Researcher: The target is a bacterial SnoaL-like domain protein: MESNSFVAAKNEQIELLRDGKPLEAFDAFFASSVQMYANDVLFADGAAEGRAKQEPFISAAQSIIGKIEDVVIDETRGLCAFRNLSQFVDGAGVAQQIDGLCWQRWDAGKVVEERYYDGEVMNALLKDGLLQDLAGHMTMKEAE

The starting antibody Fv is: VH: QITLKESGPTLVKPTQTLTLTCTVSGFSFLEYLVHWIRQPPGKALEWLGVISRLDRKYYNAAFMSRLTITKDNSKNQVVLTMNNMDPVDTATYYCARHHALYTYFDYWGQGTLVTVSS VL: DIQMTQSPSSLSASVGDRVTITCKASQDIMDDLAWYQQKPGKAPKLLIYDASNRFTGVPDRFSGSGYGTDFTFTISSLQPEDIATYFCQQYLIKPYTFGQGTKLEIK

How does it sit?

Modeller: All structures and binding effects here are computed, not measured. Numbering is sequential along each chain; binder residues carry VH or VL, and the rest are the target's.

VH lies along a target helix, with VH L54 against A8 and E12, and the VH CDR3 loop against N11 and R18. VL K94 forms salt bridges with E15 and D19, while other VL residues cover the strand bearing I65 and K67.

Researcher: Quick check on A to Y at VH position 100 with D to H at VL position 28: gain, loss, or wash?

Modeller: A predicted loss. VH A100 rests against N11, its backbone hydrogen-bonded to R18, while VL D28 only grazes Q87. The variant cannot be placed reliably. Tyrosine may be too bulky there, but the edits are not separated.

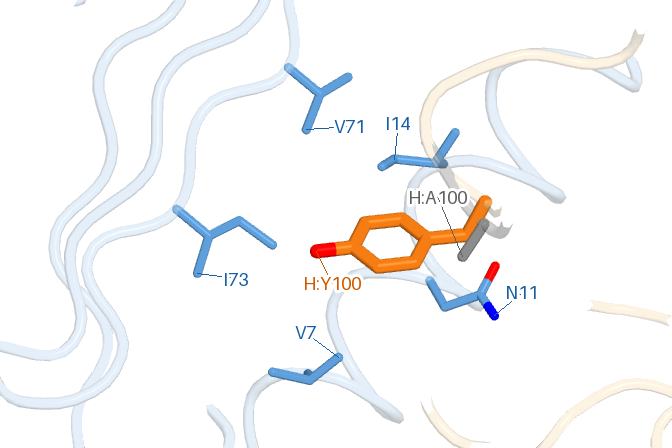
A to Y at VH position 100 near target V7, N11, I14, V71 and I73, with the old side chain gray, the new orange and target residues blue. Here and below, any dashes link polar atoms that lie close in one sampled model; some don't hold up in repeat predictions, and the text doesn't count them.

Researcher: Does R to L at VH position 56 with D to L at VL position 31 at least match the running best?

Modeller: No, it is predicted to fall short. VH R56 pairs with E12 and E24, and VL D31 with K67. Leucines cannot form those salt bridges, a plausible cost, though the new pose is uncertain.

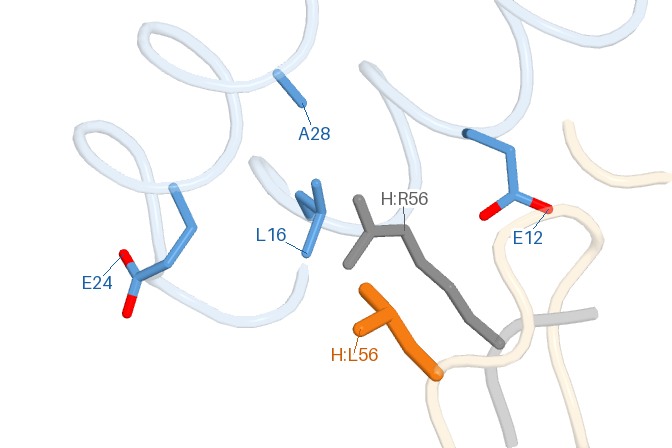
R to L at VH position 56, with target E12, L16, E24 and A28.

Researcher: Does L to F at VH position 54 with I to L at VL position 93 make a stronger binder?

Modeller: No, it is predicted to bind about as well. VH F54 keeps A8 and E12 and trades F29 for A9, while VL L93 still meets I65. Similar hydrophobic packing seems to result, and neither edit is kept.

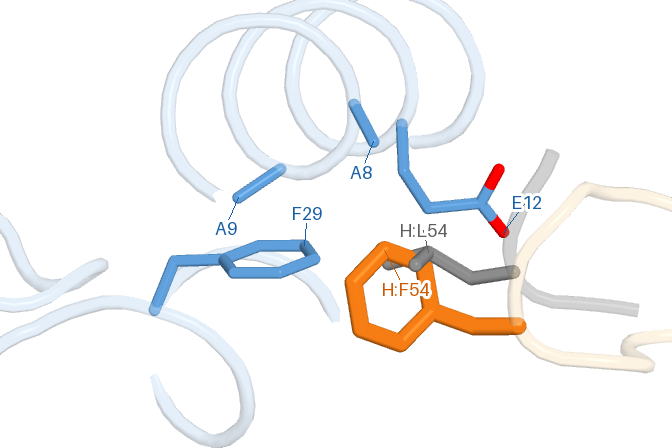
L to F at VH position 54, with target A8, A9, E12 and F29.

Researcher: Does L to I at VH position 33 with R to Y at VH position 56 weaken or strengthen the association?

Modeller: It weakens it in the model. VH L33 only brushes E15, and tyrosine gives up the charge that pairs VH R56 with E12 and E24. Without a dependable pose, either edit could be responsible.

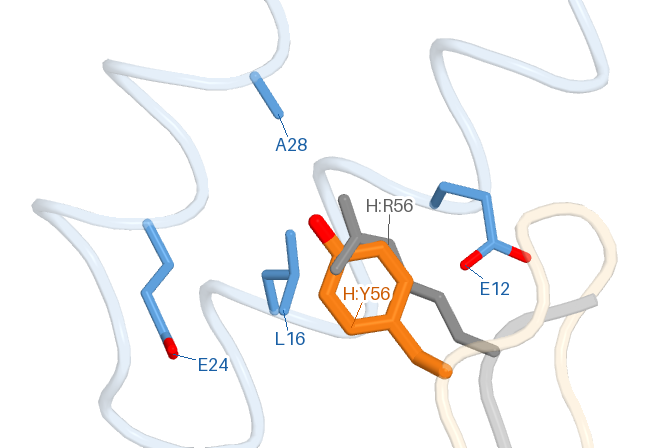
R to Y at VH position 56, with target E12, L16, E24 and A28.

Researcher: R to Y at VH position 56 again, with L to D at VH position 101: gain, loss, or wash?

Modeller: A predicted gain, and both edits enter the running best. VH Y56 loses the salt bridges but lies against E12 and L16. VH D101 gives up I73, keeps V71 and the backbone bond to R18, and forms a salt bridge with K10. VH L30 also picks up V7. The new charge pair may help, though neither edit is tested alone.

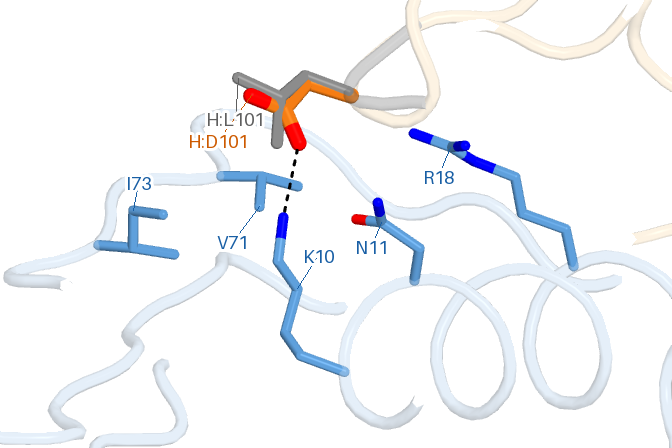
L to D at VH position 101, with target K10, N11, R18, V71 and I73.

Researcher: I need a binder at least as good as the running best. Does Y to R at VH position 58 clear that bar?

Modeller: Yes, and it is predicted to surpass it by far, so it carries forward. VH Y58 hydrogen-bonds to E12 and leans on E15 and D19; arginine forms salt bridges with E12 and D19. Positive charge probably suits this acidic face of the helix.

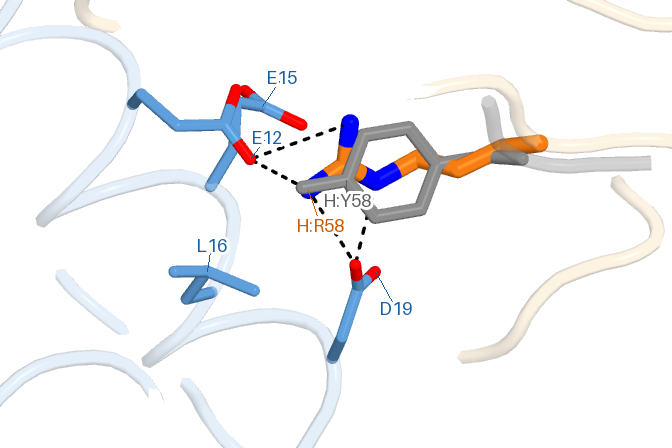
Y to R at VH position 58, with target E12, E15, L16 and D19.

Researcher: Is the variant with H to R at VH position 98 and K to F at VL position 94 stronger?

Modeller: No, it is predicted to be much weaker, with no trustworthy placement. VH H98 hardly reaches E15, whereas VL K94 pairs with E15 and D19. Removing that charge is a likely cost, although the arginine could contribute.

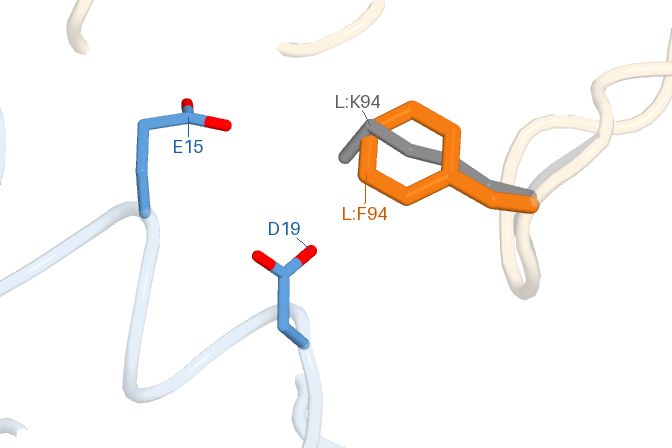
K to F at VL position 94, laid onto the earlier design's pose, with target E15 and D19.

Researcher: Do H to K at VH position 98 and Y to E at VH position 102 weaken or strengthen binding?

Modeller: Neither, as modelled. VH K98 exchanges a glancing contact with E15 for a spot near the like-charged R18. VH E102, like the tyrosine, scarcely meets R18, and VH R58 adds packing against E15. Small effects may cancel, and the running best stays.

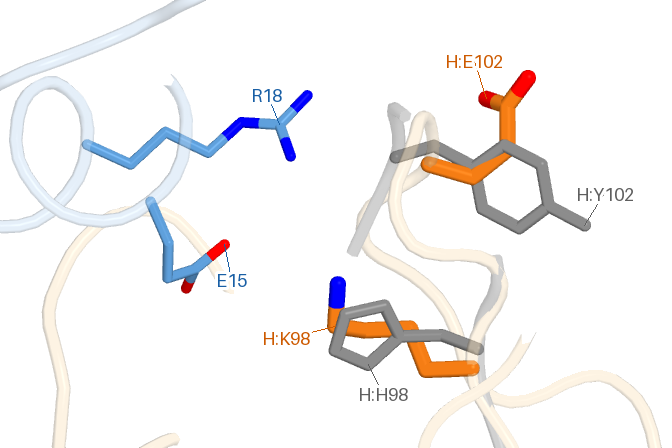
H to K at VH position 98 and Y to E at VH position 102, with target E15 and R18.

Researcher: Quick check on F to L at VH position 29: gain, loss, or wash?

Modeller: A large predicted loss. Neither side chain makes lasting contact with the target, yet VH L30 loses V7 and A8, and VH L54 loses A8. The phenylalanine probably supports these loops from within, holding them against the helix.

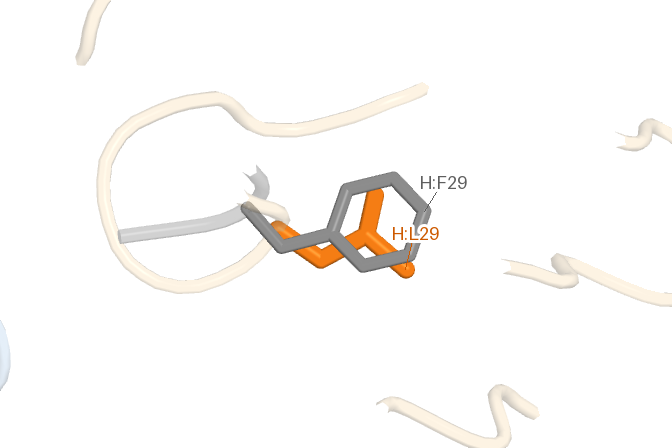
F to L at VH position 29, with no target residue close enough to draw.

Researcher: Does L to F at VH position 54 with K to R at VL position 94 at least equal the running best?

Modeller: No, its predicted binding falls far short. VH L54 fits against A8, E12 and F29, and VL K94 pairs with E15 and D19; their replacements cannot be placed with confidence. The phenylalanine's earlier tolerance casts suspicion on arginine's larger head group, but the surrounding design differs now.

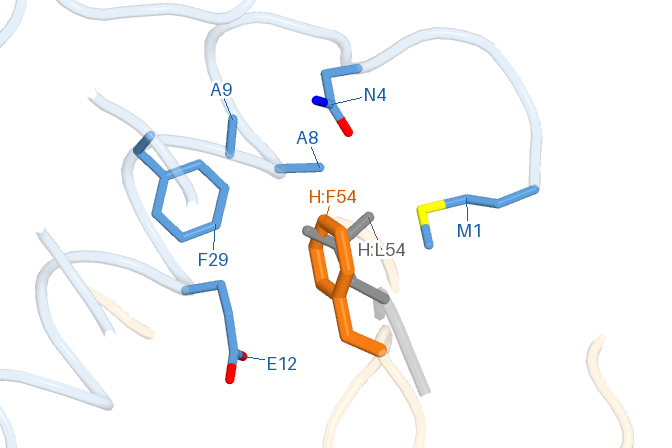
L to F at VH position 54, with target M1, N4, A8, A9, E12 and F29.

Researcher: Do D to G at VL position 32 and L to F at VL position 92 give a stronger binder?

Modeller: No, a far weaker one is predicted, and its pose is unresolved. VL D32 forms a salt bridge with K67, and VL L92 sits against I65 and K67. Glycine removes the charge and phenylalanine adds bulk, so either could disturb the fit on this strand.

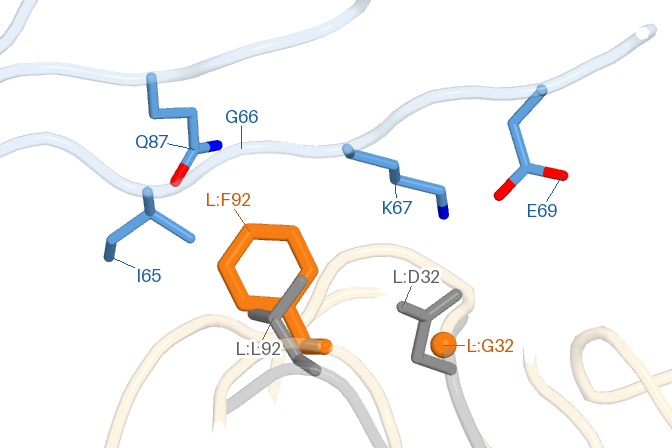
L to F at VL position 92 and D to G at VL position 32, with target I65, G66, K67, E69 and Q87.

Researcher: Does L to I at VH position 30 with R to K at VH position 58 weaken or strengthen the association?

Modeller: It strengthens it in the prediction, and both edits are kept. VH I30 retains N4, V7 and the backbone bond to N11 but loses A8. VH K58 stays positive, yet loses the salt bridges and only skims D19. The contacts do not explain this gain.

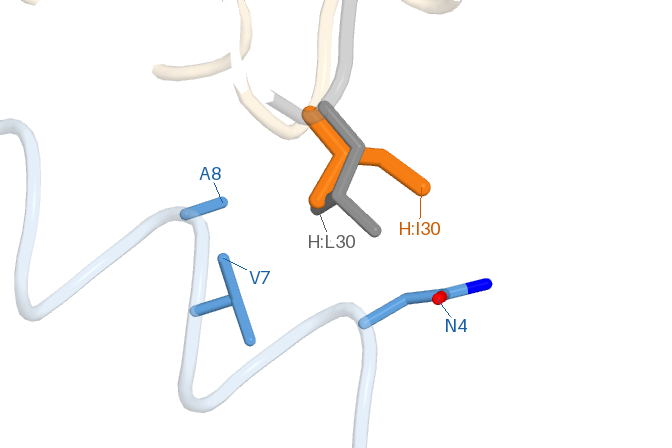
L to I at VH position 30, with target N4, V7 and A8.

Researcher: I back to L at VH position 30, with R to F at VH position 53: gain, loss, or wash?

Modeller: A computed gain, giving a new running best. VH R53 has no stable contact by this stage, whereas VH F53 lies against N11 and E15, its backbone bonded to E12. VH L30 regains A8, VH L54 regains F29, and VH K58 pairs with D19, while VH Y56 loses packing on E15 and hydrogen bonds to E12 and D19. The ring may seat the loop better, but its share is not isolated.

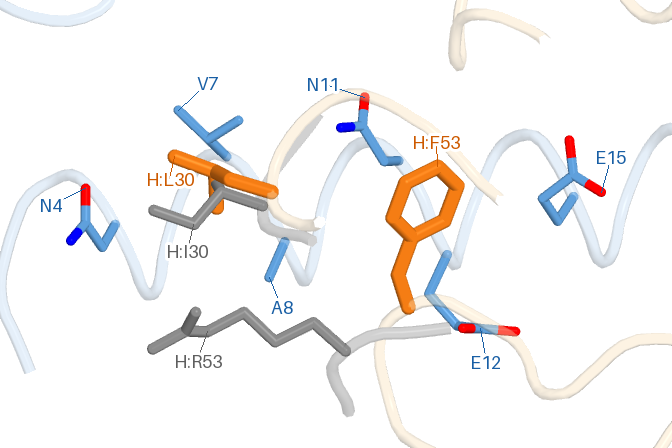
I to L at VH position 30 and R to F at VH position 53, with target N4, V7, A8, N11, E12 and E15.

Researcher: With that as the bar, does Y to L at VH position 102 with D to N at VL position 32 clear it?

Modeller: No, it is expected to fall short. VH L102 turns a faint contact with R18 into a backbone hydrogen bond, VH D101 recovers a lapsed salt bridge with K10, and VL M30 reaches L85. Repulsion near E69 also eases. However, VL N32 touches K67 without a salt bridge, and VL L92 loses K67. The looser hold on that lysine may outweigh the gains.

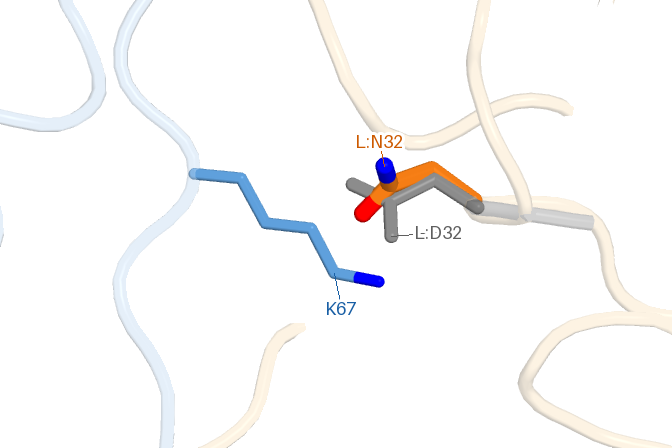
D to N at VL position 32, with target K67.

Researcher: Which design ranks highest overall?

Modeller: The one carrying VH F53, VH Y56, VH K58 and VH D101: VH: QITLKESGPTLVKPTQTLTLTCTVSGFSFLEYLVHWIRQPPGKALEWLGVISFLDYKKYNAAFMSRLTITKDNSKNQVVLTMNNMDPVDTATYYCARHHADYTYFDYWGQGTLVTVSS VL: DIQMTQSPSSLSASVGDRVTITCKASQDIMDDLAWYQQKPGKAPKLLIYDASNRFTGVPDRFSGSGYGTDFTFTISSLQPEDIATYFCQQYLIKPYTFGQGTKLEIK

It is predicted to bind far better than the start, with a confidently modelled interface.

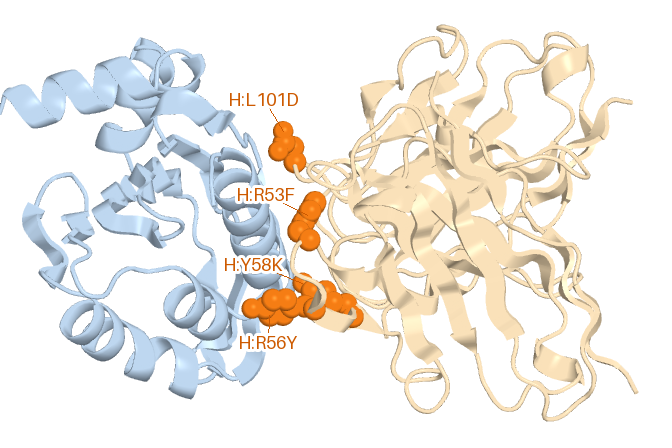
The final complex, with the target pale blue, the binder pale orange and side chains that differ from the start as orange spheres.

Researcher: What does this target want from a binder?

Modeller: The predictions favor hydrophobic and aromatic side chains along the helix, at VH L30, VH F53, VH L54 and VH Y56, with positive charge facing its acidic residues from VH K58 and VL K94. They favor a VH CDR3 with small VH A100 and acidic VH D101, whose backbones bond to R18. On the strand, they favor VL D31 and VL D32 pairing with K67, and aliphatic VL L92 and VL I93 covering I65.

They argue against shrinking VH F29, although it makes no steady target contact. Less certainly, since those edits come in pairs, they argue against replacing VL K94, removing the acids beside K67, or adding bulk at VH position 100.